# A minibinder interface with inosine/xanthosine triphosphatase

A helical arginine of the target was the most distinctive residue of this site, meeting two acidic side chains and the backbone of the starting binder at once. The target was the inosine/xanthosine triphosphatase of Aliicoccus persicus, possibly a single domain of it, and the binder had 73 residues. All structures and binding changes were computed by a model, and none was measured.

Target sequence: MKIIVGSKNEHKVNAVRQAAKEFFTDFEVMGIKTSSGVSEKPIGDDETLTGAMNRAQAVRQTHPDATYTIGLESGFNTVLGETYISNWCTITNKNGTVEKVAGIQFKKPDESGPTGFIGVVSGDALTRQDIIAQLVRDAFILMRSKEYDEN

Starting binder sequence: QKFNFEPNSELYENYYSDAKELREVLKENGLTIADFAKDPELAAKLTRKVVDLDPDGEQEDIEVYSEILEQLQ

A model of the two together, with the target as the first chain:
């Protein structure tokens, strides 16, 4: 089983590996560099999800034999005049089935820190890998539900 | 030490591969590791030629790559 992530970012690749362990025993996870086709700092869910979709699709085009392709994108939302960090995942299978899942949103802190914004707001109780792994876990659940209805 | 890089460790293989590519990007632009370490905005732009950076962890990732670049020298 090949699971290919449209990112070489270690936190994202490890998060996918962590999530996949909950569903599969014999799998490989690989990250490859892709372009999001959107801003480096996406604003709004449409732009952020578009980035995640573009990454998953780019992987599918270059690796059509992958069991799953995964695109992950983080961005910013404005909610009641405040800035939130948002996260999106797109997952595809060989049959052309696509799932799109939103992850945690949290208020952006005023200052960054050595463990990312999530580390600052969580008092280091959550890592970037933790929140991405939870998102990917949910993406696998929703994809597998659709696959159960497929042959 | 924050972390220890083992060349054969799966957890660190991508960091090392990316850092080697980033070193070549620095050379192509006539830049030193010191230039990378002192300018976070430049470091982010150069790193994005090799690997994506998330808005919520950009500085953390740049610091990891800066450390590896110094080890590779």
């Amino acid at each position: 089983m090949k699971i290919i992530v449209g990112s070489k970012n270690e936190h994202k690749v490890n998060a996918v590996r962590q999530a996949a362990k909950e569903f599969f025993t014999d799998f490989e996870v690989m990250g490859i560099k892709t372009s999001s086709g959107v801003s480096e700092k996406p604003i709004g869910d449409d732009e952020t999800l578009t980035g995640a979709m573009n990454r998953a699709q780019a992987v599918r085009q270059t690796h059509p034999d992958a069991t799953y392709t995964i695109g992950l994108e983080s961005g910013f939302n404005t909610v009641l005049g405040e800035t939130y960090i948002s996260n999106w995942c797109t997952i595809t299978n060989k049959n052309g089935t696509v799932e799109k899942v939103a992850g945690i949103q949290f208020k952006k802190p005023d200052e960054s820190g050595p463990t990312g914004f999530i580390g600052v707001v969580s008092g280091d109780a959550l890592t970037r890998q933790d929140i991405i792994a939870q998102l990917v876990r949910d993406a696998f659940i929703l994809m597998r539900s659709k696959e159960y209805d497929e042959n | 030490q924050k972390f220890n890089f083992e060349p054969n460790s799966e957890l660190y293989e991508n960091y090392y591969s990316d850092a080697k590519e980033l070193r070549e990007v620095l050379k192509e632009n006539g830049l030193t590791i010191a230039d990378f370490a002192k300018d976070p905005e430049l470091a982010a732009k150069l790193t994005r030629k090799v690997v994506d950076l998330d808005p919520d962890g950009e500085q953390e990732d740049i610091e990891v790559y800066s450390e590896i670049l110094e080890q590779l020298q």

That arginine, target R128, faced the binder's fourth helix. The preceding binder loop lay against target S7 to K12, the third helix reached target E40, and the first helix met target K8 and E10. Every mutation was made in the binder, on the best design so far, termed the baseline.

## The start of the fourth helix

P55A with E60R was predicted to be strongly unfavorable, and the variant could not be placed reliably on the target. Binder P55 had rested against target K41, S74 and F76, while E60 had formed a salt bridge with target R128. Arginine at 60 would turn that attraction into repulsion, a plausible cause, although the mutations were not separated.

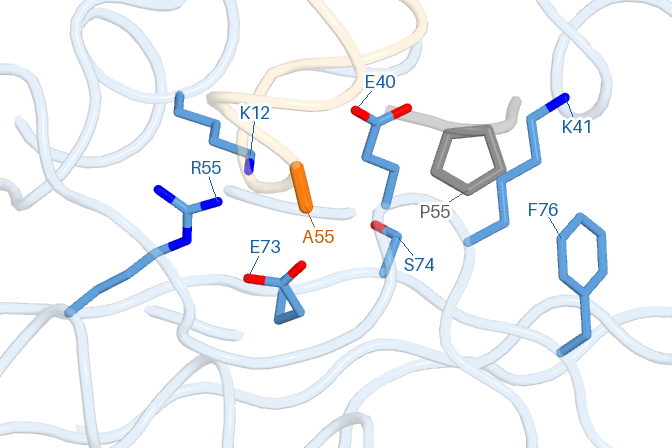
P55A overlaid on the baseline pose near target K41, S74 and F76, with the old side chain gray, the new one orange and target residues blue. Only one of the repeated predictions is pictured each time, with dashes for its possible hydrogen bonds; a bond that most other predictions lack is treated as absent in the text.

Our model estimated that Q59H with D61T greatly diminished binding, leaving no dependable pose. Binder Q59 had made no lasting contact, but D61 had hydrogen-bonded to target N9 and H11 and paired with R128. Threonine lacks the charge for that pairing, making it the likelier culprit.

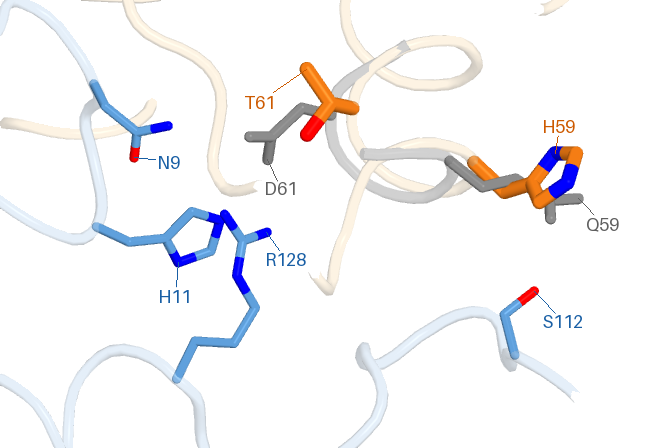
D61T and Q59H overlaid on the baseline pose near target N9, H11, S112 and R128.

Predicted binding after D18K, D52L and P55A deteriorated sharply, and the complex became uncertain. Binder D18 had paired with target K8, and D52 had paired with K12 and hydrogen-bonded to S7. Both carboxylates were removed from a basic surface at once, so the loss could not be assigned to A55.

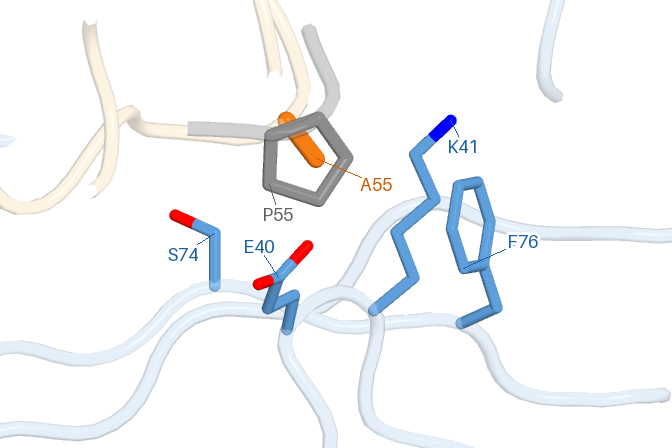
P55A overlaid on the baseline pose near target K41, S74 and F76.

With K49W and D61Q, the binder was predicted to be weaker, and its placement was unresolved. Binder K49 had only grazed target K33. Glutamine at 61 can still form hydrogen bonds, but being longer and neutral, it probably substituted poorly for aspartate beside target R128.

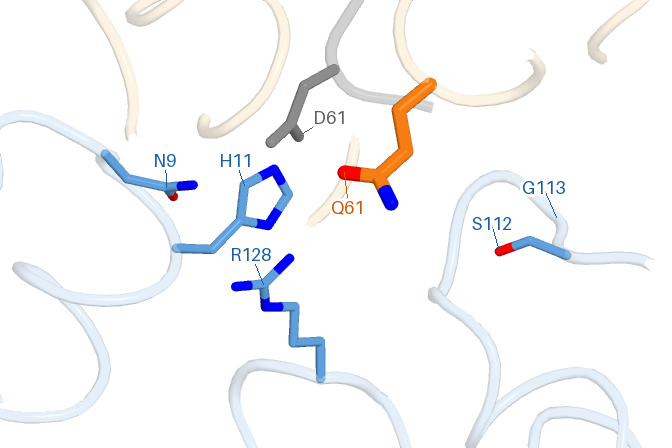
D61Q near target N9, H11 and R128.

Here K49E, P55M and D61K lowered computed binding steeply, with no credible arrangement of the chains. Lysine at 61 put a positive charge where target R128 had found a negative one. Methionine may also have crowded target S74 and F76, against which the compact proline had sat.

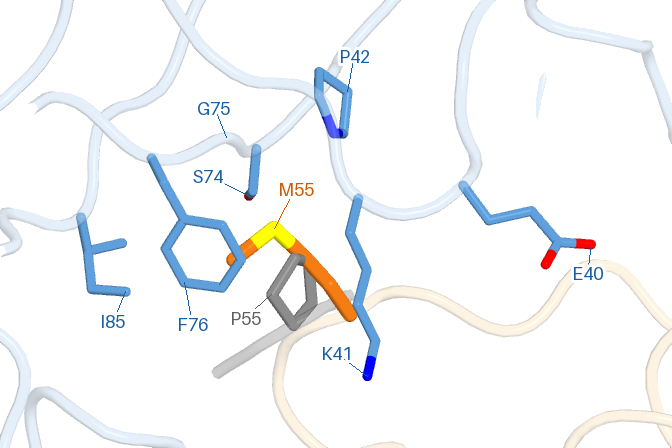
P55M near target K41, S74 and F76.

## The loop and its flanking helices

For V50E with D52Q, predicted affinity worsened greatly, and no trustworthy pose emerged. Binder V50 had been only marginally in contact with target K8 and K33. Glutamine kept position 52 polar but gave up the charge that paired with target K12, and a new acid at 50 evidently did not compensate.

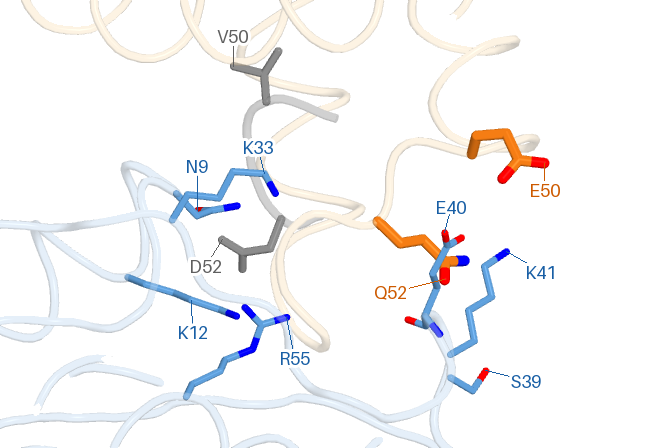
D52Q and V50E overlaid on the baseline pose near target K12, K33 and R55.

N14Q with E60Q was favorable in the prediction, and this variant became the baseline. Binder Q14 still lay against target E10, but its hydrogen bond moved from that residue to target N14. Binder Q60 stayed against target P114 and T115, replacing the R128 salt bridge with hydrogen bonds to R128 and the G116 backbone. An amide both donates and accepts hydrogen bonds, which may suit this loop of the target.

Elsewhere, binder D56 gained a hydrogen bond to the target I118 backbone and binder Y65 to target E10, while binder V51 left target N9. Neither mutation could be credited alone.

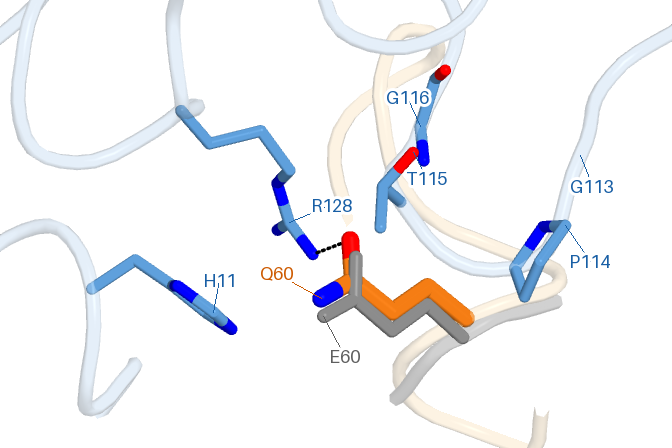
E60Q near target P114, T115, G116 and R128.

The model estimated that L11I with D52I markedly diminished binding, and it could not settle the binder's position. Binder L11 had leaned on target E10 in this baseline. Isoleucine at 52 could supply neither the S7 hydrogen bond nor the K12 salt bridge with the target, again suggesting a need for aspartate.

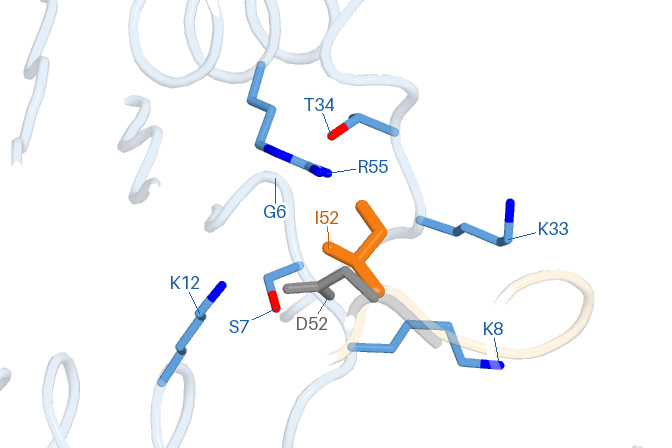
D52I overlaid on the baseline pose near target S7, K8 and K12.

Modelled binding after D56V and Q60H deteriorated severely, without a well-defined complex. Binder D56 had fitted against target F117, I118 and R128, hydrogen-bonding to the backbone there. A branched valine may have fitted this space badly, and a histidine ring may have failed to reproduce the hydrogen bonds of Q60.

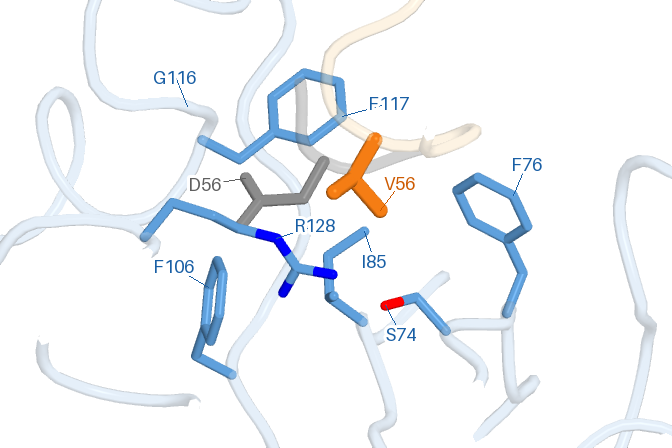
D56V near target S74, F76, F117 and R128.

## The third helix and its surroundings

Introducing Q1F, R48Y and D54E gave a much weaker predicted binder of uncertain placement. Position 1 had no stable contact with the target. Tyrosine removed the charge that binder R48 offered target E40, while the longer glutamate may have misplaced the carboxylate that D54 held between target K12 and R128.

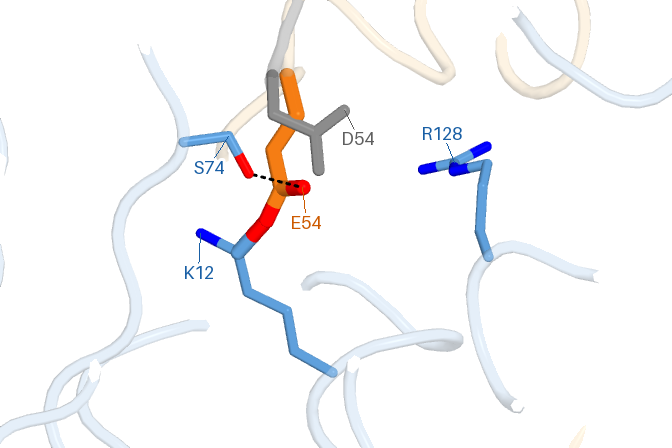
D54E near target K12, S74 and R128.

In this variant, R48I and D61N lowered predicted binding substantially, and no reliable pose remained. Asparagine nearly matches aspartate in shape, so the main change at 61 was loss of charge beside target R128. Isoleucine simultaneously removed the partner of target E40, and either loss might have sufficed.

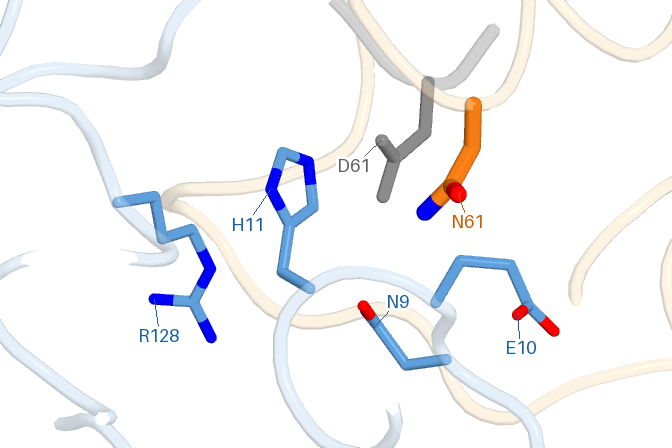
D61N near target N9, H11 and R128.

For K49W with G57Q, computed affinity worsened sharply, leaving the binding mode undetermined. Binder G57 had hydrogen-bonded to target R128 through its backbone, and a side chain may have obstructed so close an approach. The bulky tryptophan, replacing a light contact with target K33, could also have contributed.

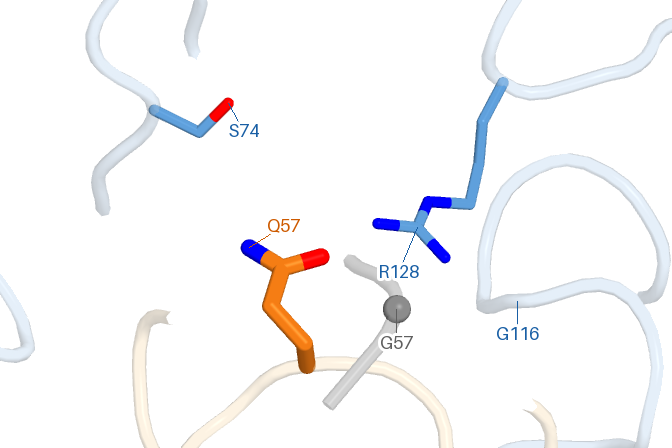
G57Q overlaid on the baseline pose near target S74, G116 and R128.

L11A with V50A was predicted to be highly unfavorable, and the binder had no convincing position. The modest contacts of binder L11 with target E10, and of V50 with target K8 and K33, did not explain so large a loss. These hydrophobic side chains may have supported the binder's own fold.

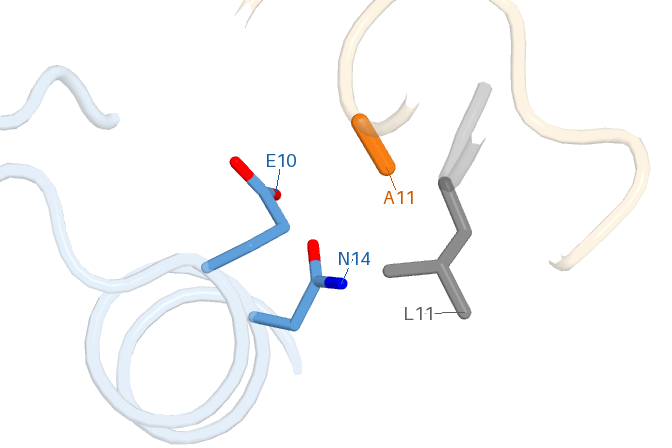
L11A near target E10 and N14.

## The surfaces around target K8, E40 and S74

Our model estimated that E21M, R48K and K49R greatly diminished binding, with no secure placement. Methionine removed the salt bridge from binder E21 to target K8. The other mutations preserved charge, but lysine may not have matched the reach and broad guanidinium group of R48 at target E40.

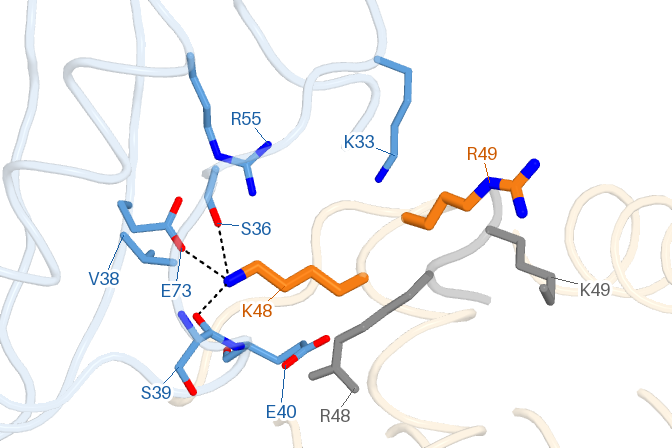
R48K and K49R near target K33 and E40.

Predicted binding after Y15L and D18R improved, and both mutations were carried forward. Binder D18 had paired with target K8 but lay close to the like-charged target E10. Arginine instead formed a salt bridge with E10 and reached the K8 backbone, which may have outweighed its own proximity to that lysine's charge.

Binder L15 stayed against target E10 but lacked the tyrosine's hydrogen bonds to E10 and H11. Binder E21 lost its pairing with target K8, and V51 returned to target N9. The gain belonged to the two mutations jointly.

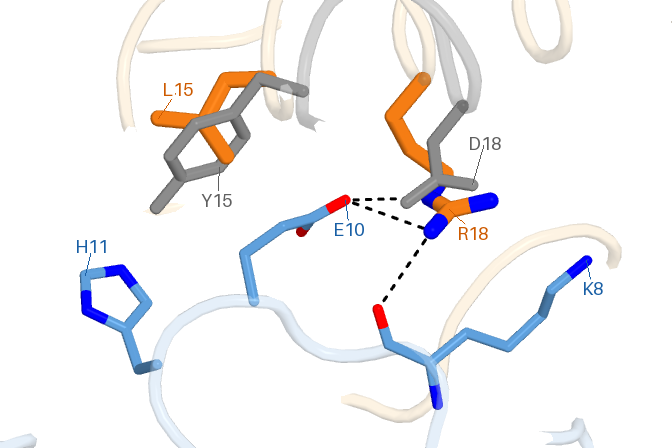
D18R and Y15L near target K8, E10 and H11.

With D56F and Q59K, the binder was expected to be far weaker, and the interface could not be modelled with confidence. Binder Q59 had by now come to rest against target S112. Phenylalanine was probably too large for the space D56 occupied beside target F117 and R128, though the lysine's share was unknown.

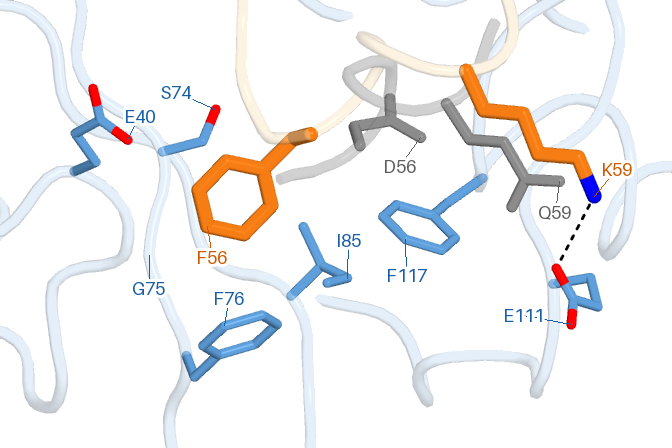
D56F and Q59K near target S74, F76, E111 and F117.

Here Q14T and Q59A lowered modelled binding heavily. Binder T14 still touched target E10 but lost the hydrogen bond to target N14, and A59 scarcely reached target S112. Binder R18 and D52 also lost hydrogen bonds to the target backbone at K8 and N9, respectively. The glutamines' length appeared to matter at one or both positions.

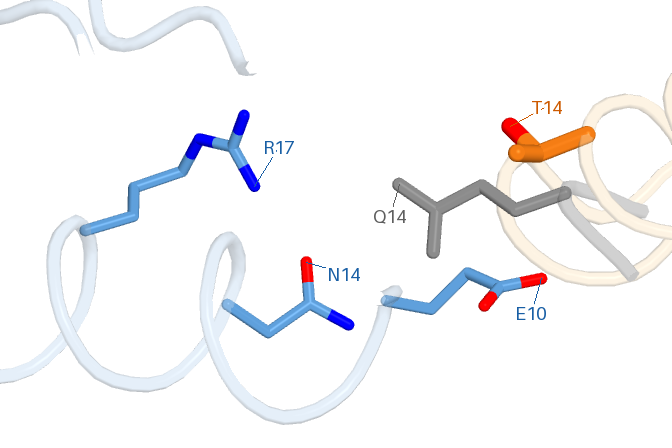
Q14T near target E10, N14 and R17.

For P55A, D56A and E67F, predicted affinity improved, giving a new baseline. Binder A55 lay against target K41 and F76, and A56 gave up the aspartate's contacts with target F117, I118 and R128. Both alanines now hydrogen-bonded through their backbones to target S74, as did binder D54. Small side chains may have let this segment settle against the target strand.

Binder Q59 gained a hydrogen bond to the target S112 backbone, while Q60 exchanged its hydrogen bond to target G116 for packing. Binder F67 made no persistent contact. Since P55A had also appeared in two unfavorable variants, its effect seemed to depend on the accompanying mutations.

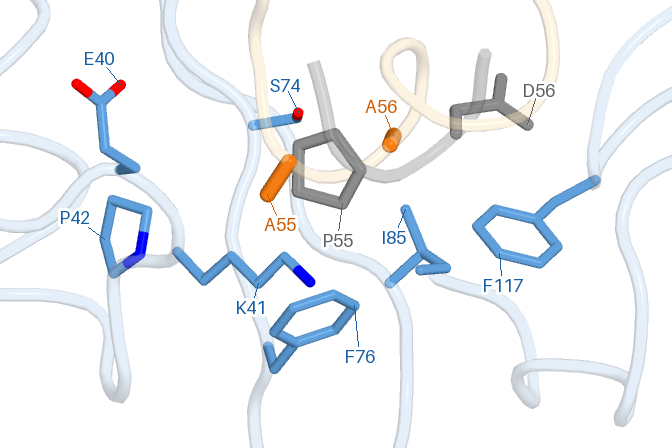
P55A and D56A near target K41, S74, F76 and F117.

R48H with A56M was computed to be strongly unfavorable. Binder H48 kept its backbone bond to target K33 but reduced the E40 salt bridge to a hydrogen bond. Binder M56 pressed against target S74, I85, R128 and I131 and lost its backbone bond to S74. Binder L15, V51 and D54 lost packing on target E10, K8 and K12, respectively, suggesting that the added bulk displaced the binder.

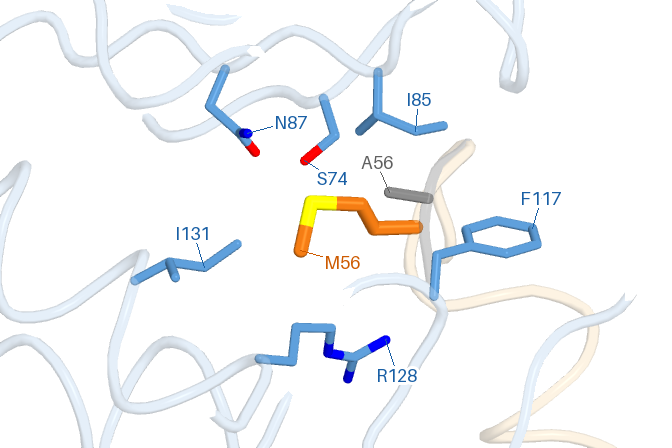
A56M near target S74, I85, R128 and I131.

## The assembled interface

The best design carried N14Q, Y15L, D18R, P55A, D56A, E60Q and E67F. It was predicted to bind far better than the starting binder, through a confidently modelled interface.

Final binder sequence: QKFNFEPNSELYEQLYSRAKELREVLKENGLTIADFAKDPELAAKLTRKVVDLDAAGEQQDIEVYSFILEQLQ

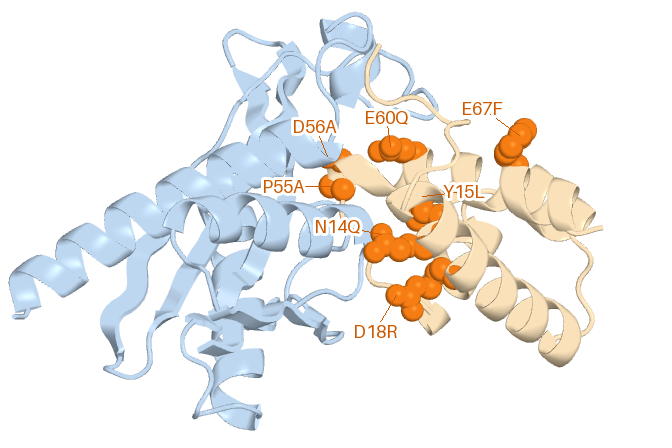
The final complex, with the target pale blue, the binder pale orange and side chains that differ from the start as orange spheres.

Because mutations always came in groups, preferences at single positions remained inferences. The predictions favored aspartates at binder positions 52, 54 and 61, which in the final model paired with target R55, with K12 and R128, and with R128, respectively. They favored arginines at 48 and 18, opposite target E40 and E10. Glutamine suited position 14, beside target N14, and positions 59 and 60, along the target loop from E111 to G116. Small residues at 55 to 57 accompanied backbone hydrogen bonding to target S74, and binder L11, L15, V51 and V64 supplied peripheral packing.

The predictions disfavored removing or reversing the charge at 52 or 61, replacing R48, and trimming L11 and V50 together. They also argued against large or branched hydrophobic residues at 56, where room for the backbone appeared more valuable than extra packing.